# Mutating an antibody Fv against ClpS

The target was the bacterial ATP-dependent Clp protease adapter protein ClpS.

Target sequence: MSQNDQQGDVATQKKSKTKAQKPRLFKVIFHNDDYTTMEFVVRALEVIFNKSPAEATQIMLRIHKRGQGVAGVYSREVAETKVHQTKEWARQEGHPLMVTMEPE

Starting Fv, numbered sequentially along each chain: VH: QVQLLQSGAELVRPGSSVKISCKASGYTFTLSFIHWVKQRPGQGLEWIGQIFPVISDTHYNGNFRDKATLTADKSSSTAYMHLSSLTSEDSAVYFCARALTISGELDYWGQGTLVTVSA VL: DIQMTQSPASLSVSVGETVTITCRASENINGKLIWYQQKQGKSPQLLVYAASKLADGVPSRFSGSGSGTQYSLKINSLQSEDFGSYYCQHFRNYIATFGAGTKLEIK

In silico complex, binder last:
């Protein structure tokens, strides 16, 4: 998403549409636990977060070894949807996976 | 269905080596752990080590670090354990087993491979 | 390394009795305790994980409990198929430790 910020104080006609501010982006974060399977984490990253098999495996390994990993960075509304979808699917499959989001 | 099929019994001489295989089927081999466990006749279970096949990351019981080497072939979904410098103390049944998670519970076990070290 | 002390080493009981096997860890293991059953001549089978959760297909007469350093496996109304050996296990930081086992013999 690119924006061209040109809003000024000059009282006038404008061809202005877009404000100077960029939408705030949010990281979606998977947190490691002892009981969520690695296969589920990879599958969730592929299906919900559109990661390739190689990328999903790398993120899963980071979650496993570092305690957490970033699944992706999105606008607020998209991040909220992905957190919800991931949590819902995890609970349906019996996984305690914790998924959060925070400003980038 | 999940299956771990191990290679057959081995009769070997002291000082030699042996390589035991564990072929996995029915699940995603690379994204689960394979553990190896020793059981001497009439005795309990002794943990040897584990391998994470996707990256070949291994961890060993310190008593086995100079005895056992764990490897995995992702293309054939097969884990291997190599035992070196065999003595009579190495005569045992050896099991492979799967853990789906880092909590380490072994939910499927191979049938075991008897290794007999005899002069 | 964590040591797992399992007791008793063996036990003779009759069908229908209630049995309790214990496992003590040398330090707090925060409920990360696993139980296996091994029948003679067979591979071990997962029985309980996370101290109290039954593995799929395990009869409800089995129950696990405990916290901290003290854990128990209880078998209510023992059946003839329950004889064999029972092992506790702890797993942490990629390292597993088994207890020495309890041999359960049916009178």
């Amino acid at each position: 998403m690119s924006q061209n910020d040109q809003q000024g104080d000059v009282a006038t006609q404008k061809k202005s549409k877009t404000k100077a501010q960029k939408p705030r982006l949010f990281k979606v974060i998977f947190h490691n636990d002892d009981y969520t399977t690695m296969e589920f984490v990879v599958r969730a990253l592929e299906v919900i977060f559109n990661k390739s098999p190689a990328e999903a495996t790398q993120i899963m390994l980071r979650i496993h070894k570092r305690g957490q990993g970033v699944a992706g960075v999105y606008s607020r509304e998209v991040a909220e949807t992905k957190v919800h979808q991931t949590k819902e699917w995890a609970r349906q499959e019996g996984h305690p996976l914790m998924v959060t989001m925070e400003p980038e | 269905q999940v299956q771990l099929l191990q290679s057959g019994a081995e009769l070997v001489r002291p000082g030699s080596s042996v390589k035991i295989s564990c072929k996995a089927s029915g699940y995603t081999f690379t994204l689960s752990f394979i553990h190896w466990v020793k059981q001497r006749p009439g005795q309990g279970l002794e943990w040897i080590g584990q391998i994470f096949p996707v990256i070949s990351d291994t961890h060993y019981n310190g008593n086995f670090r100079d005895k056992a080497t764990l490897t995995a072939d992702k293309s054939s979904s097969t884990a291997y354990m190599h035992l070196s410098s065999l003595t009579s103390e190495d005569s045992a049944v050896y099991f492979c087993a799967r853990a789906l998670t880092i909590s380490g519970e072994l939910d499927y076990w191979g049938q075991g491979t008897l290794v007999t070290v005899s002069a | 390394d964590i040591q797992m002390t399992q007791s008793p080493a063996s036990l003779s009981v009759s069908v229908g009795e209630t049995v309790t096997i214990t496992c003590r860890a040398s330090e707090n293991i925060n409920g990360k305790l696993i139980w296996y059953q091994q029948k003679q001549g067979k591979s071990p089978q997962l029985l309980v994980y996370a101290a109290s959760k039954l593995a799929d297909g395990v009869p409800s007469r089995f129950s696990g409990s405990g916290s901290g350093t003290q854990y128990s496996l209880k078998i209510n109304s023992l059946q003839s198929e329950d004889f064999g050996s029972y092992y506790c296990q702890h797993f942490r930081n990629y390292i597993a430790t088994f207890g020495a086992g309890t041999k359960l013999e049916i009178k």

All structures and outcomes below came from computation, and none was measured in an experiment.

## Round 1

VH p.Thr101Trp replaced a CDR-H3 threonine that hydrogen-bonded to the backbone of target Asp34 and lay against Tyr35 and Thr37. The mutation was predicted to diminish binding sharply. No reliable pose emerged, perhaps because an indole was too bulky so close to the target loop.

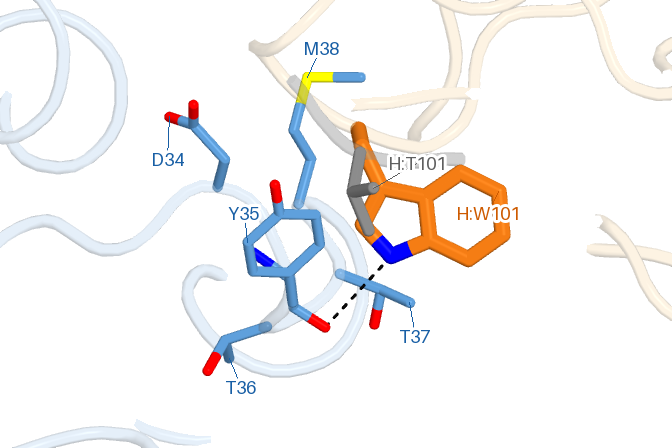
VH p.Thr101Trp beside target Asp34 to Met38, with the old side chain gray, the new one orange and target residues blue. The close-ups each come from a single predicted structure, whose polar contacts are dashed; the text follows the consensus of the predictions, so the two can differ.

## Round 2

VH p.Phe52Gly removed a CDR-H2 ring that rested on target Met38, Met60 and Leu61. This variant underperformed badly in silico and could not be placed with confidence. Glycine probably left that hydrophobic patch uncovered.

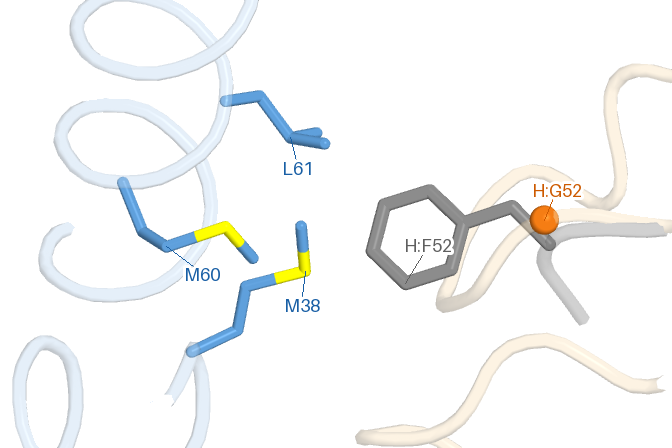
VH p.Phe52Gly overlaid on the earlier pose, with target Met38, Met60 and Leu61.

## Round 3

Next came VH p.Leu31Tyr/p.Pro53Val/p.Thr101Asn. Leu31 had touched target Glu39 and Val42, Pro53 had no steady contact, and Thr101 lay along the target's Asp34–Thr37 loop. The combination was predicted to boost binding and became the baseline.

Tyr31 kept the leucine's partners, reached target Met38, Thr57 and Met60, and hydrogen-bonded to Thr57. Asn101 bonded to the target's Tyr35 backbone, while Val53 stayed out of contact. Backbone hydrogen bonds also appeared from VH Leu100 to target Met38 and from VH Ile102 to target Asp34. Wider helix coverage and better loop pairing were both plausible causes, but no mutation could be credited alone.

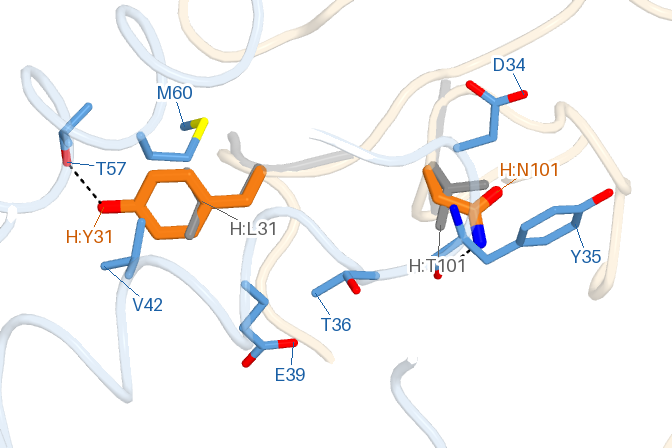
VH p.Leu31Tyr/p.Thr101Asn with target Asp34, Tyr35, Thr36, Glu39, Val42, Thr57 and Met60.

## Round 4

VH p.Ile102Arg changed a residue that touched target Asp34 and His64 and shared a backbone hydrogen bond with Asp34. The variant outperformed the baseline in silico and replaced it.

Arg102 kept that bond, formed a salt bridge with Asp34, hydrogen-bonded to the side chain and backbone of His64, and reached target Asn32 and Met38. VH Phe52 also gained contact with His64. A long, positive side chain likely suited this acidic, polar spot better than isoleucine.

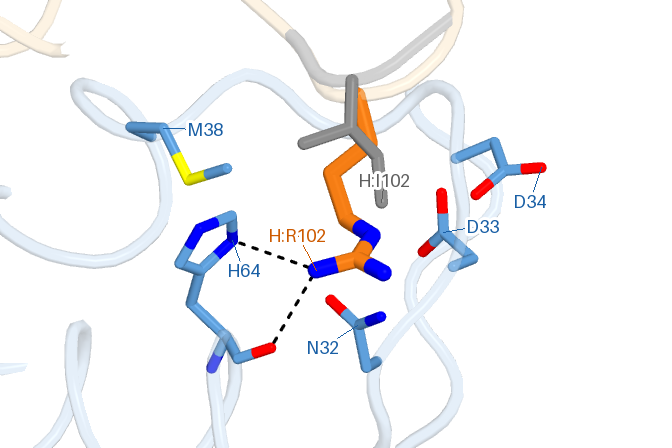
VH p.Ile102Arg with target Asn32, Asp33, Asp34, Met38 and His64.

## Round 5

VH p.Phe33Leu/p.Leu100Tyr was combined with VL p.Tyr94Thr. On the target, Phe33 had touched Met38, Leu100 had met Thr37 and bonded to the Met38 backbone, and Tyr94 had leaned on His64. The result was expected to be a weaker binder and was dropped.

Leu33 only grazed Met38, Thr94 lost steady contact, and Tyr100 touched Thr37 and Glu39 without the backbone bond. VH Phe52 lost target Met60 and His64, and VH Thr28 lost its bond to target Glu39. Looser packing may have explained the decline.

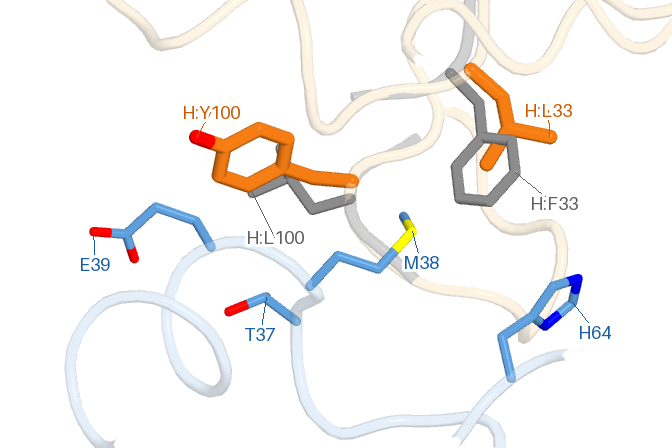
VH p.Phe33Leu/p.Leu100Tyr with target Thr37, Met38, Glu39 and His64.

## Round 6

VH p.Tyr31Asp/p.Leu100Ile/p.Ser103Thr altered the tyrosine spanning the target's helices and the residues paired with the backbones of target Met38 and Asp34. The set was predicted to be very harmful, and no trustworthy complex formed. Aspartate may have been repelled by target Glu39, or the β-branched residues may have strained CDR-H3.

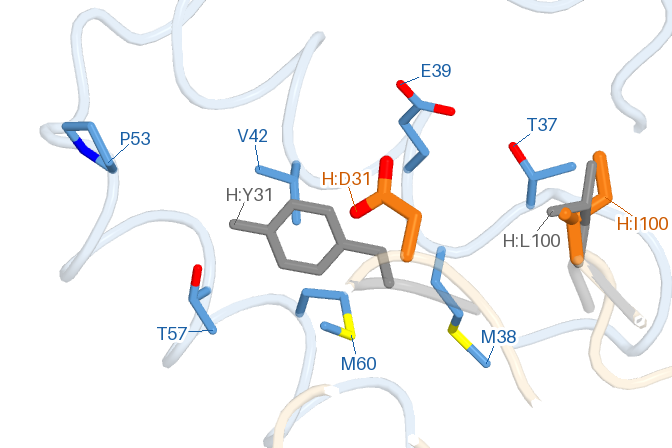
VH p.Tyr31Asp/p.Leu100Ile overlaid on the earlier pose, with target Thr37, Met38, Glu39, Val42, Pro53, Thr57 and Met60.

## Round 7

This round joined VH p.Thr28Ile/p.Asn101Phe with VL p.Tyr94Arg. Thr28 had hydrogen-bonded to target Glu39, Asn101 to the target's Tyr35 backbone, and Tyr94 had touched target His64. Predicted binding fell steeply.

Ile28 and Phe101 stayed in contact without those bonds, and Arg94 found no steady partner. VH Ser103 gained a bond to target Asp34, but VH Leu100 lost its backbone pairing, and VH Tyr31 and Phe52 lost target Thr57 and Met60, respectively. As in round 1, a ring at 101 may have crowded the loop, though here it was not isolated.

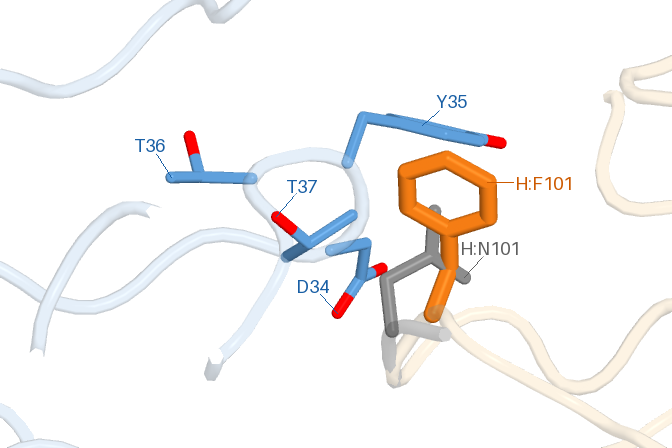
VH p.Asn101Phe with target Asp34, Tyr35, Thr36 and Thr37.

## Round 8

VH p.Thr28Arg/p.Tyr31His/p.Phe52His replaced the hydrogen-bond partner of target Glu39 and both rings contacting target Met38 and Met60. A much weaker binder was expected from this combination.

Arg28 formed a salt bridge with target Glu46, but His31 kept only Glu39 and Val42, and His52 only Met38. VH Arg102 also lost several contacts. The smaller, more polar rings probably covered the hydrophobic surface too poorly for a salt bridge to compensate.

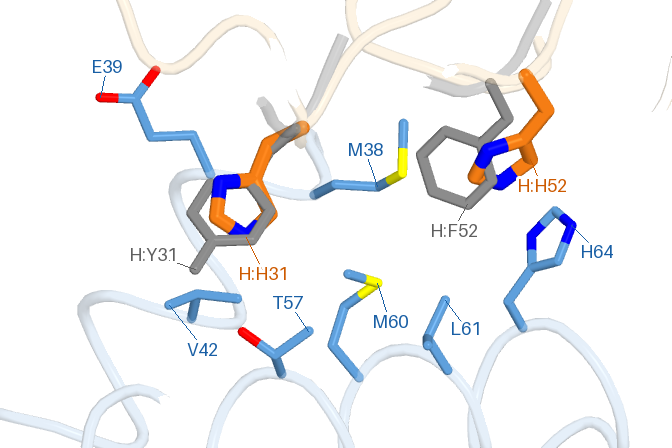
VH p.Tyr31His/p.Phe52His with target Met38, Glu39, Val42, Thr57, Met60, Leu61 and His64.

## Round 9

VH p.Ser103Gln lengthened a residue that sat against target Asp34 and Tyr35 and bonded to the Asp34 backbone. In silico, it underperformed by a wide margin. Gln103 kept those contacts and added a hydrogen bond to Tyr35, so the contacts did not explain the loss.

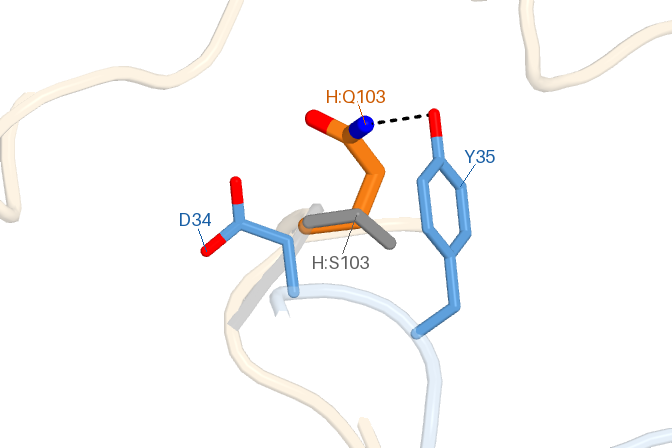
VH p.Ser103Gln with target Asp34 and Tyr35.

## Round 10

VH p.Tyr31Ser/p.Phe52Asp/p.Ile55Leu changed both rings on the target's helices and an isoleucine touching target Leu61. Together they were predicted to diminish binding severely, leaving the pose uncertain. Small polar replacements for the rings presumably gave up too much hydrophobic contact.

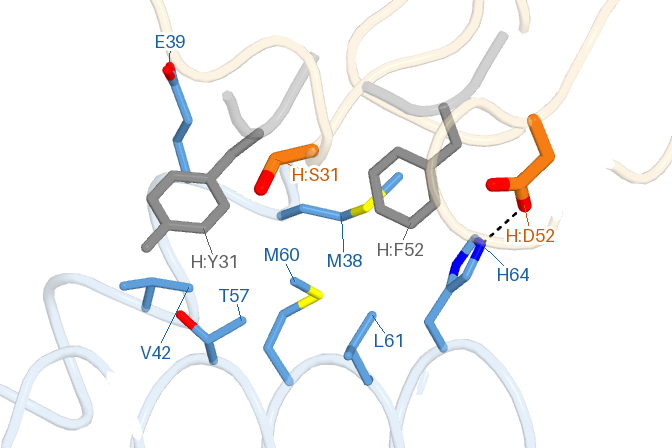
VH p.Tyr31Ser/p.Phe52Asp with target Met38, Glu39, Val42, Thr57, Met60, Leu61 and His64.

## Round 11

VH p.Ile55Phe put a ring where isoleucine had met target Leu61. It was predicted to be highly harmful, with no dependable binding mode. Both residues are hydrophobic, so size or shape was the likelier problem.

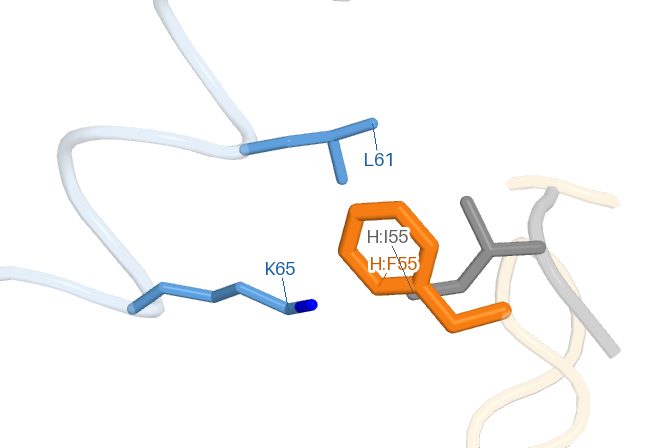
VH p.Ile55Phe with target Leu61 and Lys65.

## Round 12

In VH p.Phe33Trp/p.Val54Gln/p.Leu100Thr, the outgoing Phe33 had touched target Met38, Val54 had brushed Thr57, Met60 and Leu61, and Leu100 had met Thr37 and the Met38 backbone. The variant heavily underperformed the baseline in silico.

Trp33 added target His64, Gln54 settled against Thr57 and Leu61, and Thr100 kept the leucine's contacts. However, VH Thr28 lost its hydrogen bond, VH Tyr31 its packing against Thr57, and VH Phe52 its contact with Met60. The larger side chains may have displaced these neighbours.

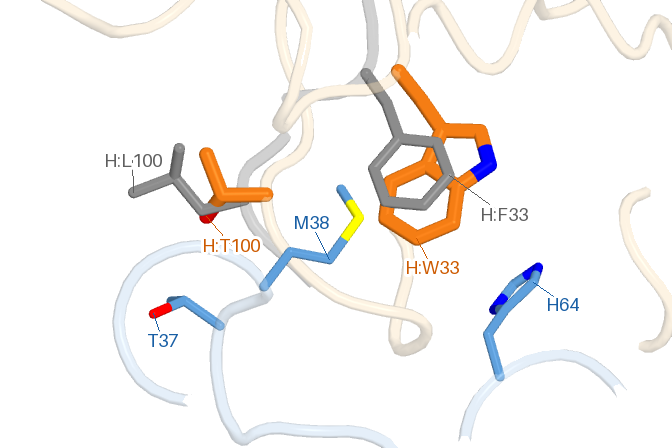
VH p.Phe33Trp/p.Leu100Thr with target Thr37, Met38 and His64.

## Round 13

VH p.Thr28Ala removed the hydroxyl that bonded to target Glu39. The mutation was predicted to be harmless but no gain, so the baseline kept threonine. Ala28 hardly reached Glu39, which suggested that the bond contributed little.

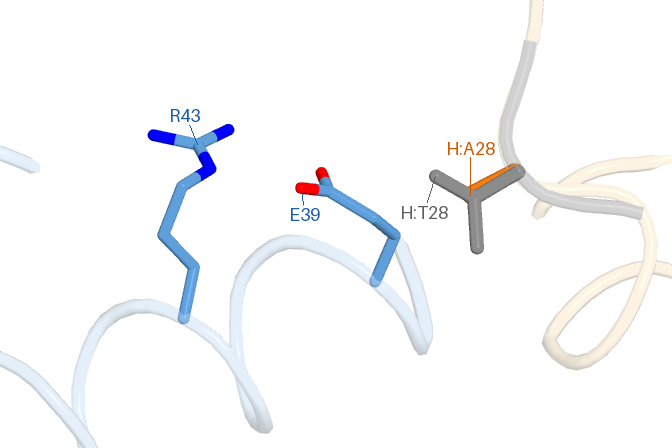
VH p.Thr28Ala with target Glu39 and Arg43.

## Round 14

VH p.Asp57Tyr replaced the CDR-H2 aspartate that formed a salt bridge with target Lys65. The variant was expected to be a far weaker binder. Tyr57 made no steady contact, VH Phe52 lost target Met60, and VH Arg102 lost target Asn32 and Met38. The missing charge, the added bulk or both may have shifted the fit.

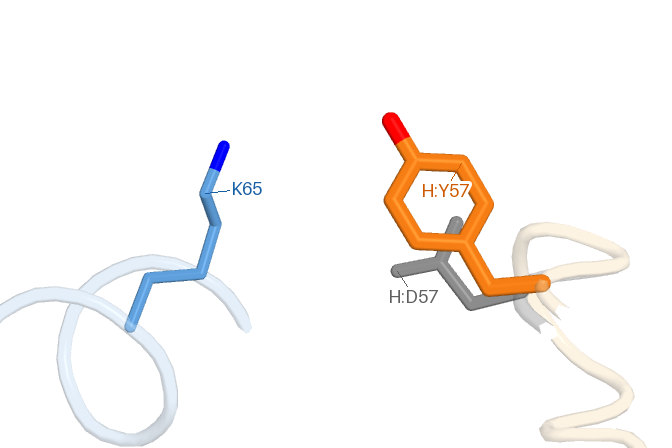
VH p.Asp57Tyr with target Lys65.

## Round 15

VH p.Asn101Asp charged a residue that touched target Asp34 and Tyr35 and bonded to the Tyr35 backbone. Predicted binding was essentially unchanged, and asparagine stayed. Asp101 kept the packing without the bond, so compact size probably mattered more here than that hydrogen bond.

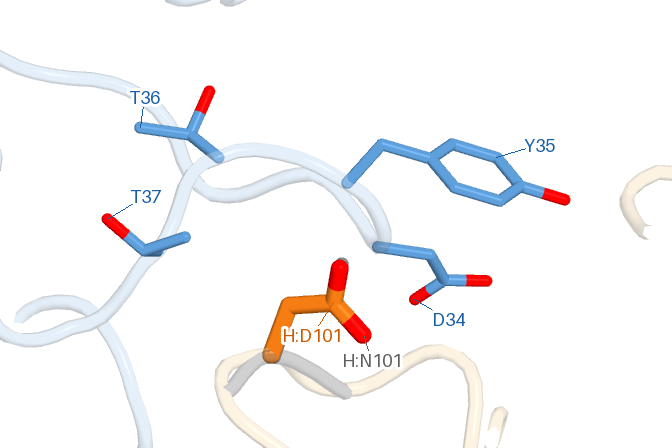
VH p.Asn101Asp with target Asp34, Tyr35, Thr36 and Thr37.

## Round 16

VH p.Phe33Tyr/p.Ser103Leu was paired with VL p.Lys32Ile. Phe33 had touched target Met38, Ser103 had lain against target Asp34 and Tyr35, and Lys32 had formed a salt bridge with Asp34. The trio was predicted to diminish binding greatly, and no credible pose resulted. Losing the salt bridge or enlarging residue 103 could each have contributed.

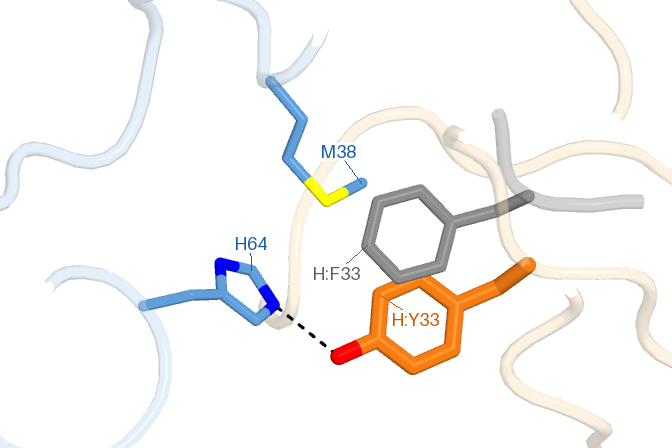
VH p.Phe33Tyr with target Met38 and His64.

## Round 17

VH p.Glu105Thr changed a CDR-H3 glutamate that only skimmed target Tyr35. It was predicted to be helpful and became the baseline. Thr105 had no steady contact and VH Arg102 lost target Met38, so the contacts did not account for the gain. One possibility was that removing a negative charge eased repulsion from the target's acidic loop.

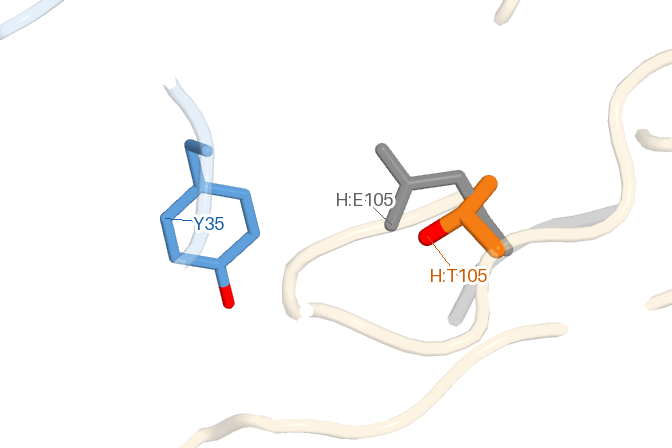
VH p.Glu105Thr with target Tyr35.

## What the predictions favor against ClpS

The best design carried VH p.Leu31Tyr/p.Pro53Val/p.Thr101Asn/p.Ile102Arg/p.Glu105Thr with VL unchanged. It far outperformed the start in silico and had a confidently modelled interface.

Final sequence: VH: QVQLLQSGAELVRPGSSVKISCKASGYTFTYSFIHWVKQRPGQGLEWIGQIFVVISDTHYNGNFRDKATLTADKSSSTAYMHLSSLTSEDSAVYFCARALNRSGTLDYWGQGTLVTVSA VL: DIQMTQSPASLSVSVGETVTITCRASENINGKLIWYQQKQGKSPQLLVYAASKLADGVPSRFSGSGSGTQYSLKINSLQSEDFGSYYCQHFRNYIATFGAGTKLEIK

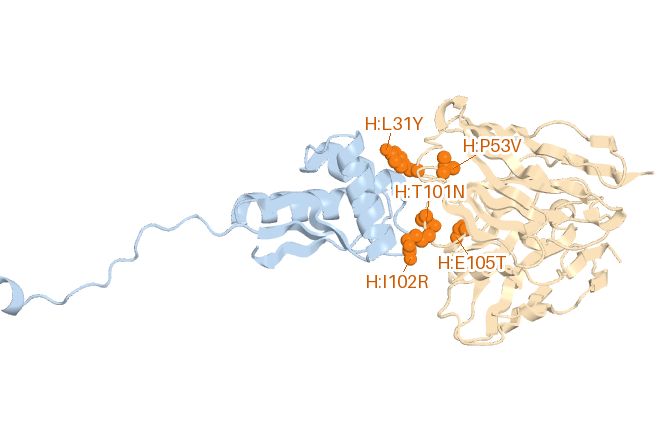
The final complex, with ClpS pale blue, the Fv pale orange and side chains that differ from the start as orange spheres.

On the target's helical patch of Met38, Val42, Met60 and Leu61, the predictions favored VH Tyr31, Phe33 and Phe52, with isoleucine at VH 55. Every variant that made those rings smaller or more polar fared worse, although only Phe52 was changed alone.

At target Asp34, they favored positive partners: VH Arg102, which also bonded to target His64, and VL Lys32. Backbone pairing from VH 100, 102 and 103 held CDR-H3 against target Met38 and Asp34, with a compact polar residue preferred at 101 and serine at 103. Threonine beat glutamate at VH 105, while VH 28 tolerated alanine.

The changes to avoid were bulky rings at VH 55, 57 or 101, glutamine at VH 103, and stripping the aromatic cover from the helices. VH Asp57 was worth keeping, though its salt bridge to target Lys65 was not among the final model's contacts.